# Editing a nanobody against a CSD domain-containing protein

The target is a CSD domain-containing protein from Bilateria.

Target sequence: KYESISFRSERAAEGPTCKGVVKSFCRQKGHGFIHQEDGKKEDIFVHISDIEGEWVPKEGDHVTFKTVTIPPRNEKLQAVHVVITHLKPGVLHERWDSPVPTSPEKYAD

Starting nanobody, numbered sequentially along the chain: ELQLVESGGGLVQAGGSLTVSCAASGRIPSNIVMGWSRQAPGKERELVAGINSFGRTAYADSVKGRFTISRDNAKNTLYLQMNSLKPEDTAMYYCAADTYGDGRYFYLDSIDYWGQGTQVTVSG

Structure prediction before any mutation:
């Protein structure tokens, strides 16, 4: 892949790796939520900029991620370094750079 | 079509500060990624900083902590505040836009609109 710079958060790159399942994701709103595994009940927020890889997440995809607090209050957590480990079978997934329509405003995402 | 016009370049002493601006006009899609690249004499064009449609910023390692990118959506103007300038920051600075941005990366090879550039020269 050619030169790029990432909008992802650099915090918590060294933190523990967590597992979860995508609950929801919306490209237009720029975020989604992950059901955490291992008995945790609270869904965790993920910003679009912190999703790695070539595929747009869909409900049911399995992910790994790390957690950081959300500035400036640091009261809630968000997921960073989110990687899809298993795409849900039977779901038609979109690539981030799928074929782009000739009229961008009509067919963006 | 989208048009990008840079301004604010000039000559500045090492350790000094300078802000360059980019006025965007025309059709500006909601998912636009905007940013700055630069090209020094004899070198390849390189990415400097970007800002996505959600307000997230990104910087090349060589400028982190010294440069700040921002965007005024009401004026459709992109800024690059450059502090602690070094002679190696000398370059033509180009405003750039990727109108098909995915919101995760600022990609050099995906930029589809470029400004004409503004020269920044750092002496001493």
């Amino acid at each position: 892949k050619y030169e790029s710079i990432s909008f992802r958060s650099e915090r918590a790159a060294e933190g523990p790796t967590c597992k979860g399942v995508v609950k929801s994701f919306c490209r237009q709103k720029g975020h989604g939520f992950i059901h955490q595994e291992d008995g945790k009940k609270e869904d965790i927020f993920v910003h679009i900029s912190d999703i790695e890889g070539e595929w747009v997440p869909k409900e049911g995809d399995h992910v790994t991620f790390k957690t950081v607090t959300i500035p400036p209050r640091n009261e809630k957590l968000q997921a960073v370094h989110v990687v899809i480990t298993h795409l849900k079978p039977g779901v038609l997934h979109e690539r981030w750079d799928s074929p782009v329509p000739t009229s961008p405003e009509k067919y963006a995402d | 079509e989208l048009q990008l016009v840079e301004s604010g370049g000039g000559l500045v002493q090492a350790g000094g500060s300078l802000t360059v601006s980019c006025a965007a006009s025309g059709r500006i899609p909601s998912n636009i990624v905007m940013g700055w690249s630069r090209q020094a004499p004899g070198k390849e064009r390189e990415l400097v900083a970007g800002i996505n449609s959600f307000g997230r910023t990104a910087y090349a390692d060589s400028v982190k902590g010294r440069f700040t990118i921002s965007r005024d959506n009401a004026k459709n103007t992109l800024y690059l505040q450059m502090n602690s300038l070094k002679p190696e920051d000398t370059a033509m600075y180009y405003c750039a836009a990727d109108t098909y941005g995915d919101g995760r990366y600022f990609y050099l090879d995906s930029i589809d609109y470029w400004g004409q550039g503004t020269q920044v020269t750092v002496s001493g």

All structures here are computed rather than measured, so every effect on binding is a prediction.

## 1. V33I

The first mutant carries V33I in the binder's CDR1, and predicted affinity rises. Valine rests against the target's F7, and isoleucine keeps that partner. Its extra carbon may fill the space beside the aromatic ring more snugly while preserving valine's branched, hydrophobic character. This mutant becomes the parent, the design on which further edits are made.

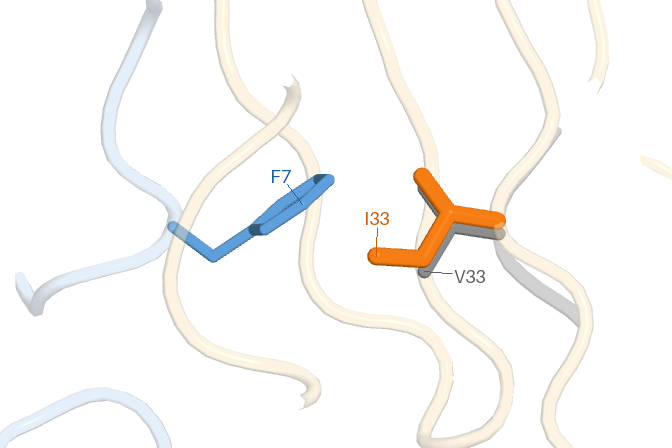
V33I beside target F7, with the old side chain in gray, the new one in orange and the target in blue. In every panel, a dashed line is a polar contact in that particular model; the text goes by what most predictions agree on, which may be fewer bonds.

## 2. I32L

Next door in CDR1, I32L leaves predicted affinity about the same. Neither isoleucine nor leucine makes a lasting contact with the target, so rearranging the branches of this side chain probably changes little that the target can feel. The parent keeps I32.

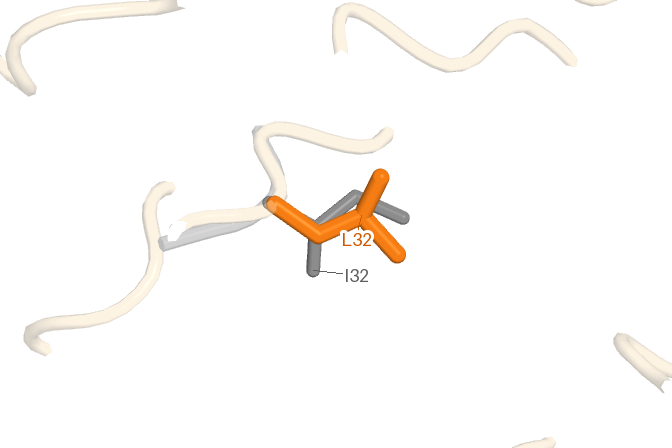
I32L, with no target residue near enough to be drawn.

## 3. R104Y

With R104Y in CDR3, predicted affinity falls sharply. The parent's arginine pairs its backbone with that of target F7, hydrogen bonds to the backbone of target I51 and G53, and lies against target W96. The mutant cannot be placed reliably on the target. Tyrosine could in principle stack on a tryptophan, but it likely lacks the flexible reach and hydrogen bond donors this site calls for. R104 stays.

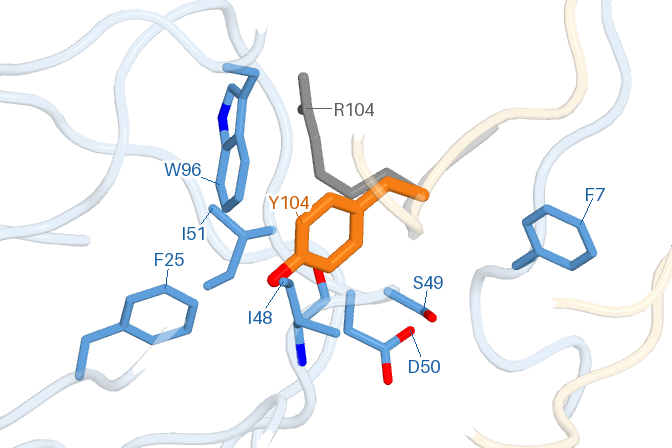
R104Y laid onto the parent's pose, among target F7, F25, I48, S49, D50, I51 and W96.

## 4. G50F

G50F, in CDR2, is predicted to be very harmful. Glycine only grazes the target's I5 and F7, and with phenylalanine there is no dependable model of the complex. A ring beside those hydrophobic residues might seem attractive, but there is probably no room for one. Glycine's lack of a side chain may be what lets the target lie so close, and the parent keeps it.

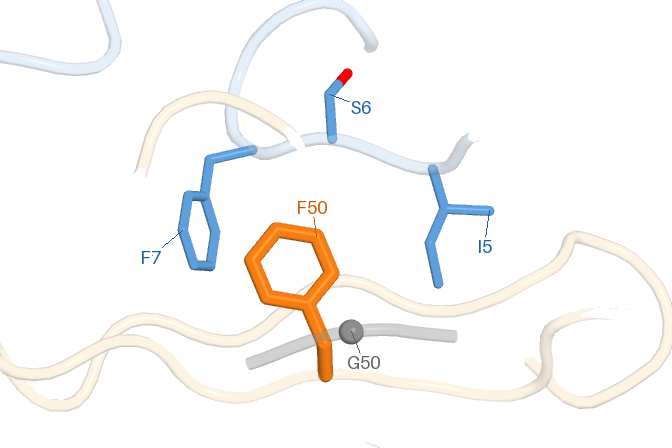
G50F next to target I5, S6 and F7.

## 5. S30M/D102I

This mutant combines a CDR1 edit with a CDR3 edit, S30M/D102I, and predicted affinity decreases steeply. In the parent, S30 shares a backbone hydrogen bond with target K106, while D102 sits against target W96. Both small polar residues become larger hydrophobic ones, and the binding arrangement turns uncertain. Either edit or both could be responsible, and neither is kept.

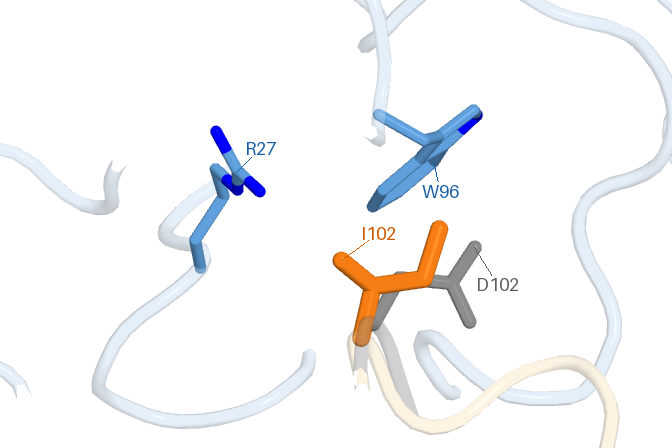
D102I superimposed on the parent's pose, near target R27 and W96.

## 6. F106I

Predicted affinity is lower with F106I in CDR3. Like phenylalanine, isoleucine pairs its backbone with target I5 and touches target I5 and F7. The losses come elsewhere: binder N52 and R56 give up hydrogen bonds to target S49 and the F7 backbone, respectively, and binder D102 leaves target W96. The broad ring may hold the target in a position that suits those other contacts. The parent is unchanged.

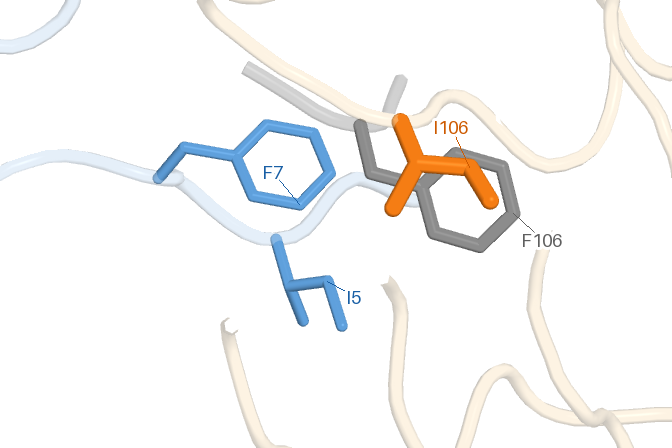
F106I against target I5 and F7.

## 7. Y107W

The binder's CDR3 edit Y107W is predicted to be harmless, though it brings no clear gain. Tyrosine leans on target S4, and the larger tryptophan reaches target Y2 as well. The position evidently has room for either ring, but an added contact does not automatically make a better design. The parent retains tyrosine.

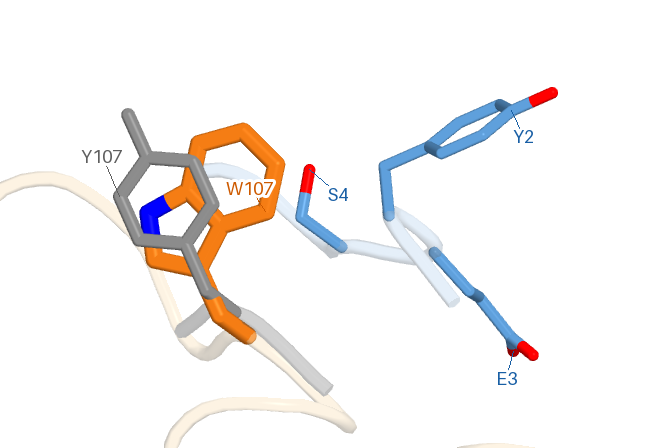
Y107W alongside target Y2, E3 and S4.

## 8. F106E

Predicted affinity falls a long way with F106E in CDR3. The parent's ring nestles against target I5 and F7, whereas the glutamate mutant finds no convincing placement. Burying a charge between such hydrophobic side chains is usually costly. That would explain why glutamate fares worse than isoleucine, which at least remains nonpolar. The edit is dropped.

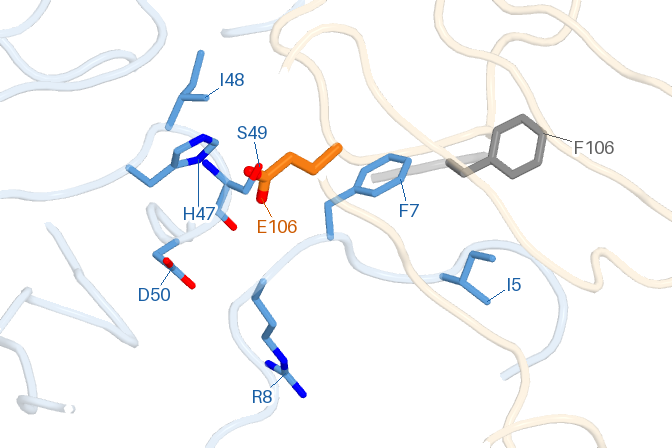
F106E laid onto the parent's pose, with target I5, F7, R8, H47, I48, S49 and D50.

## 9. S110K

S110K puts a lysine late in CDR3, and predicted affinity increases. Neither residue holds a consistent contact with the target, so the contacts do not explain the gain. Longer-range electrostatics or a shift in the loop's preferred shape are possibilities only. This mutant becomes the parent, now carrying V33I/S110K.

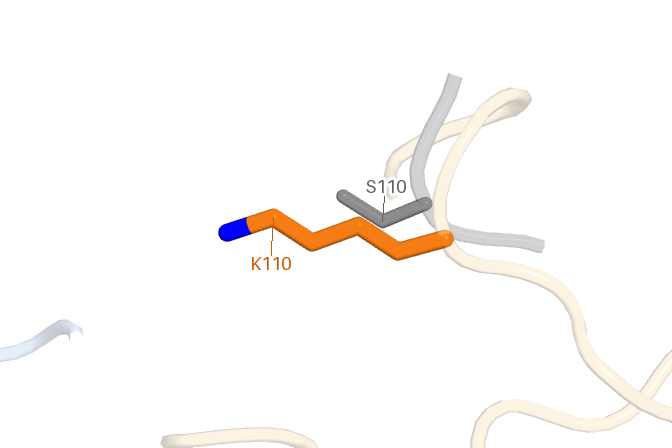
S110K, with no target residue close enough to appear.

## 10. I51M/F54S

For the CDR2 pair I51M/F54S, predicted affinity is much lower. Binder position 51 just brushes target F7 before and after. Binder F54, however, spreads across target K29, G30, H47 and I48, and serine replaces all that with a hydrogen bond to H47. Binder R56 also stops resting on target S49. Losing the ring is the likelier cause, though this mutant does not separate the edits. Both are discarded.

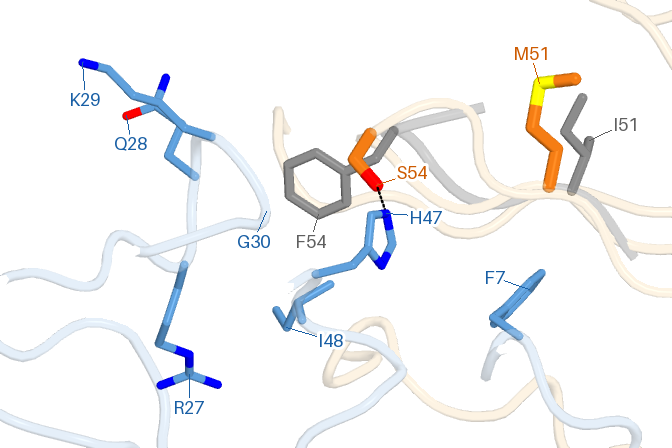
I51M/F54S with target F7, R27, Q28, K29, G30, H47 and I48.

## 11. G50L/T57Y

Also in CDR2, G50L/T57Y is predicted to be strongly harmful. The parent's G50 skims target I5 and F7, and its T57 skims F7. With both enlarged, no trustworthy complex emerges. Crowding at position 50 would agree with G50F, although the new tyrosine may contribute. Neither edit goes forward.

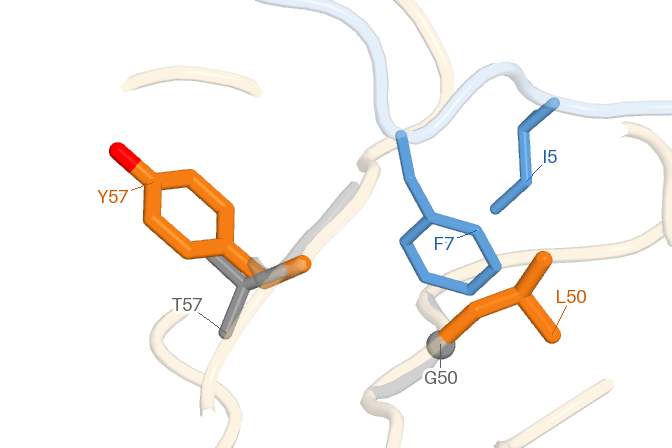
G50L/T57Y overlaid on the parent's pose, beside target I5 and F7.

## 12. R104S/F106Y

When CDR3 takes R104S/F106Y, predicted affinity decreases greatly. The parent's residues pair their backbones with target F7 and I5, and the mutant's position on the target is unresolved. Serine is probably too short to reach target I51, G53 and W96 as arginine does, while tyrosine brings a hydroxyl into hydrophobic surroundings. Their separate costs are unknown, and the parent stands.

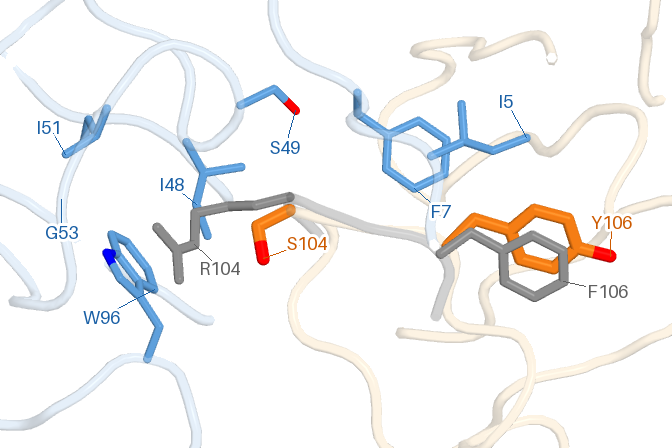
R104S/F106Y among target I5, F7, I48, S49, I51, G53 and W96.

## 13. P29D/N52L

P29D/N52L alters CDR1 and CDR2, and predicted affinity falls heavily. In the parent, P29 touches the target's Y107, and N52 lies against target F7 while hydrogen bonding to target S49. The mutant has no reliable bound model. Leucine's side chain cannot form that bond, and aspartate trades a rigid ring for a charge, so either could matter. The pair is set aside.

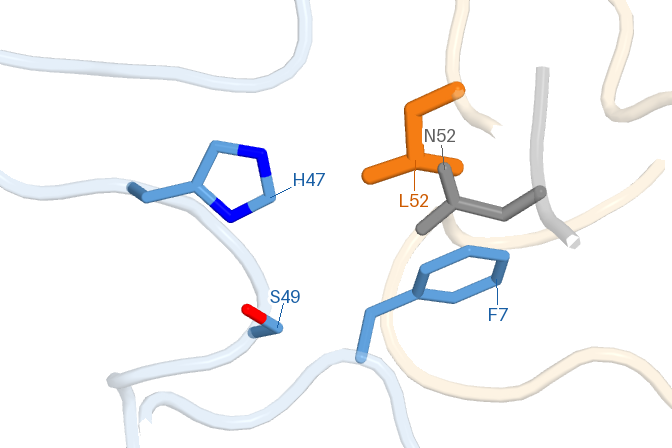
N52L near target F7, H47 and S49.

## 14. P29Q/Y100R

With P29Q/Y100R, in CDR1 and CDR3, predicted affinity is higher. Glutamine gives up proline's contact with target Y107 and only brushes target E105. Binder position 100 has no steady partner as either tyrosine or arginine.

New hydrogen bonds appear elsewhere: binder G26 pairs backbones with target A108, and binder N76 and the backbone of N73 both engage target K106. Removing proline may free CDR1 to settle along the target's C-terminal stretch, but neither edit can be credited alone. Both join the parent.

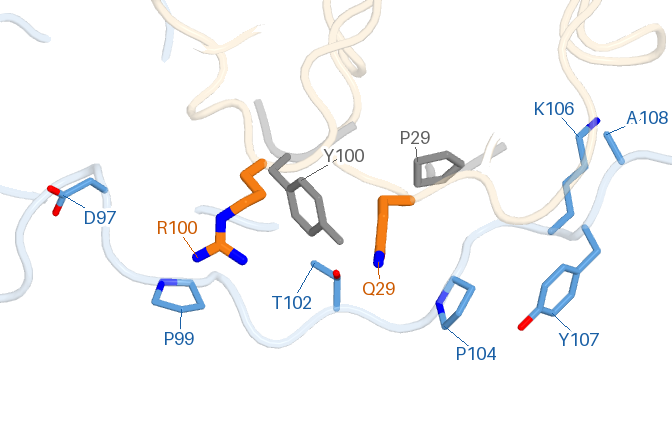
P29Q/Y100R with target D97, P99, T102, P104, K106, Y107 and A108.

## 15. F54H

Predicted affinity is far lower after F54H in CDR2. Histidine keeps phenylalanine's contacts with target G30 and I48 but loses those with K29 and H47. A smaller, more polar ring seems unable to cover this patch, which also fits the earlier mutant containing F54S. Here the edit comes alone, so the loss belongs to position 54. Phenylalanine stays.

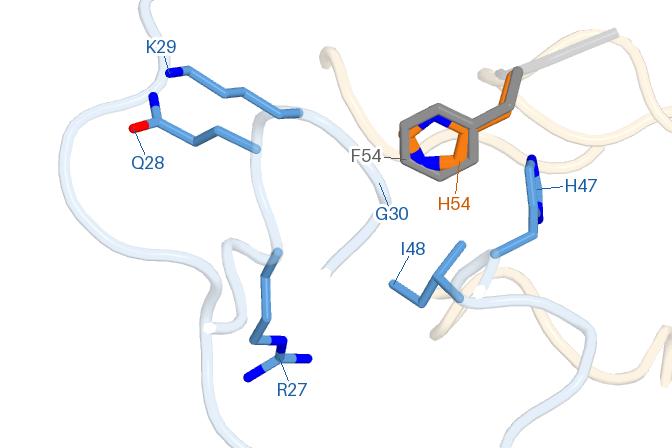
F54H facing target R27, Q28, K29, G30, H47 and I48.

## 16. T57N

T57N, in CDR2, leaves predicted affinity essentially level. Threonine and asparagine each make only glancing contact with target F7. Nearby, binder F54 exchanges its packing against target H47 for a backbone hydrogen bond to the same residue. A modest polar swap appears to be tolerated here, but the parent keeps T57.

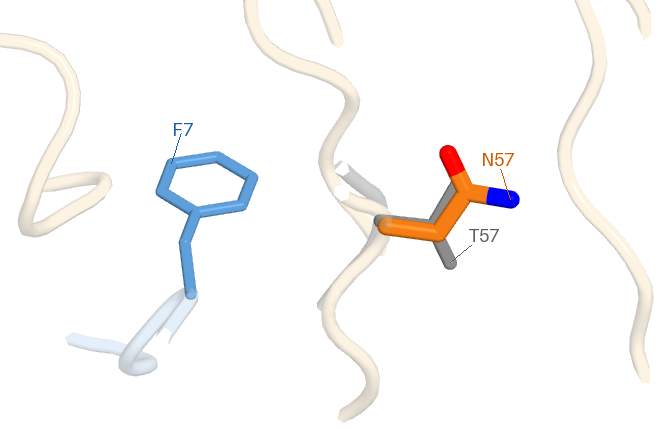
T57N beside target F7.

## 17. Q29F

Q29F places an aromatic ring in CDR1, and predicted affinity decreases. Glutamine lightly touches target E105, while phenylalanine finds no stable partner. Backbone hydrogen bonds also vanish, from binder G26 to target A108 and from binder I28 and N73 to target K106. Position 29 may therefore matter mainly through the shape of its loop. Q29 is retained.

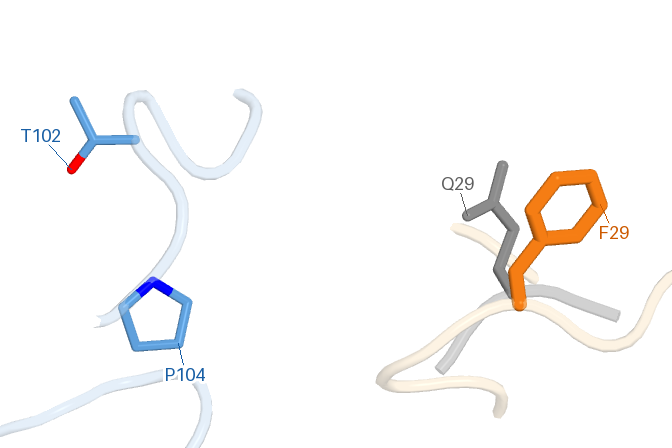
Q29F near target T102 and P104.

## 18. D102Y

The CDR3 edit D102Y is predicted to be severely harmful. Aspartate sits against target W96, but tyrosine instead meets the target's R27, Q28 and V100. Binder R56, R100 and R104 gain hydrogen bonds to target S49, V100 and S6, respectively, while binder G26, I28 and N52 lose theirs to target A108, K106 and S49.

The bulky ring seems to push the interface into a less favorable arrangement despite the new bonds. A preference for a small polar residue would fit S30M/D102I too. The parent keeps D102.

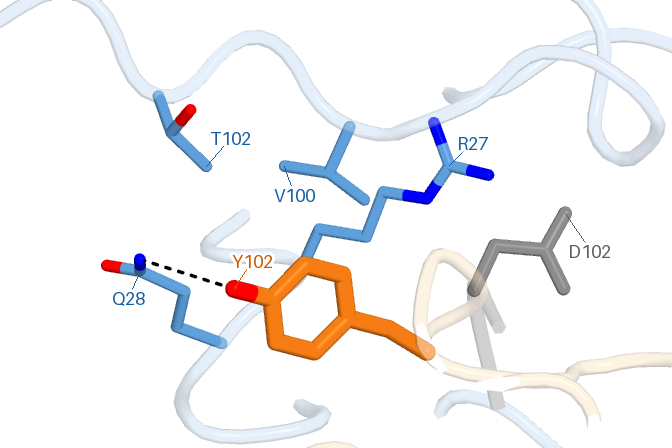
D102Y with the old binder laid onto the new pose, near target R27, Q28, V100 and T102.

## 19. S30K

With S30K in CDR1, predicted affinity falls. In this parent, serine only skirts target T102, S103 and E105. Lysine lies against E105 and pairs backbones with target K106, yet binder G26 loses its hydrogen bond to target A108, and binder I28 and N73 lose theirs to K106. Lysine beside glutamate looks appealing, but the local gain may disturb the rest of the loop. The edit is not kept.

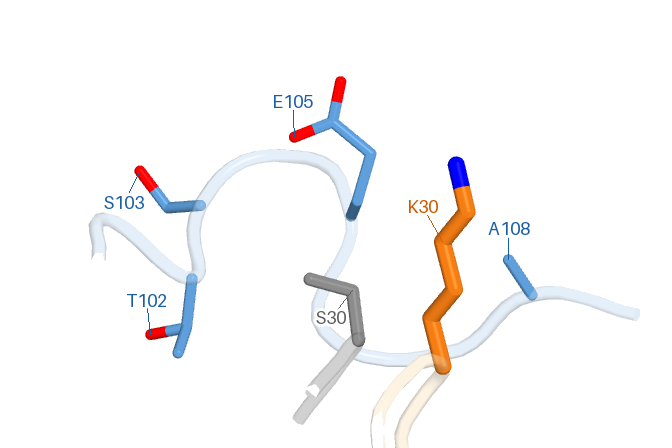
S30K with target T102, S103, E105 and A108.

## What this target wants from a binder

The best design overall is mutant 14, which carries P29Q/V33I/Y100R/S110K. Its predicted affinity is much higher than that of the start, and its interface is modeled with confidence.

Final sequence: ELQLVESGGGLVQAGGSLTVSCAASGRIQSNIIMGWSRQAPGKERELVAGINSFGRTAYADSVKGRFTISRDNAKNTLYLQMNSLKPEDTAMYYCAADTRGDGRYFYLDKIDYWGQGTQVTVSG

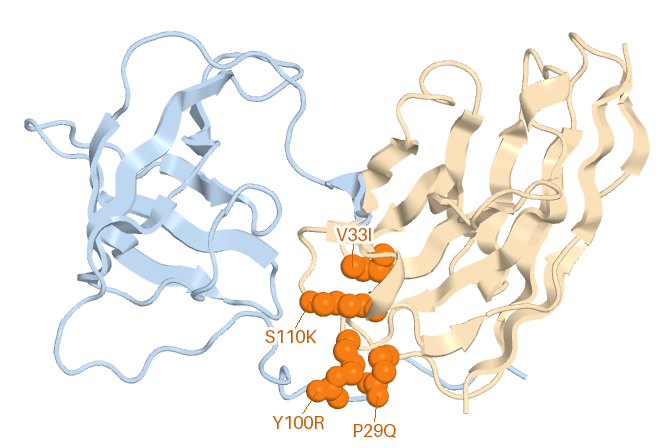
The whole final complex, with the target in pale blue, the binder in pale orange and the side chains that differ from the start as orange spheres.

The predictions favor a binder that lays CDR3 along the target's N-terminal segment, with binder R104, F106 and L108 pairing backbones with target F7, I5 and E3. Arginine suits position 104, where it also reaches target I51, G53 and W96. Around target F7, the preferred binder residues are phenylalanine at 106, isoleucine over valine at 33, and glycine at 50.

In CDR2, the models favor phenylalanine at 54 to cover target K29, G30, H47 and I48. Polar contacts accompany it: binder N52 hydrogen bonds to target S49, and binder R56 forms a salt bridge with target D50. CDR1 does best when its backbone can follow target E105 through A108, as it does with Q29 and S30 in the design that also carries R100. Lysine at binder position 110 is predicted to help without any lasting contact.

The predictions argue against bulk at binder positions 50 and 102, smaller or more polar replacements for F54 and F106, and giving up R104. Conservative swaps at 32, 57 and 107 appear tolerable. Any new contact is best weighed against the backbone hydrogen bonds it may cost elsewhere.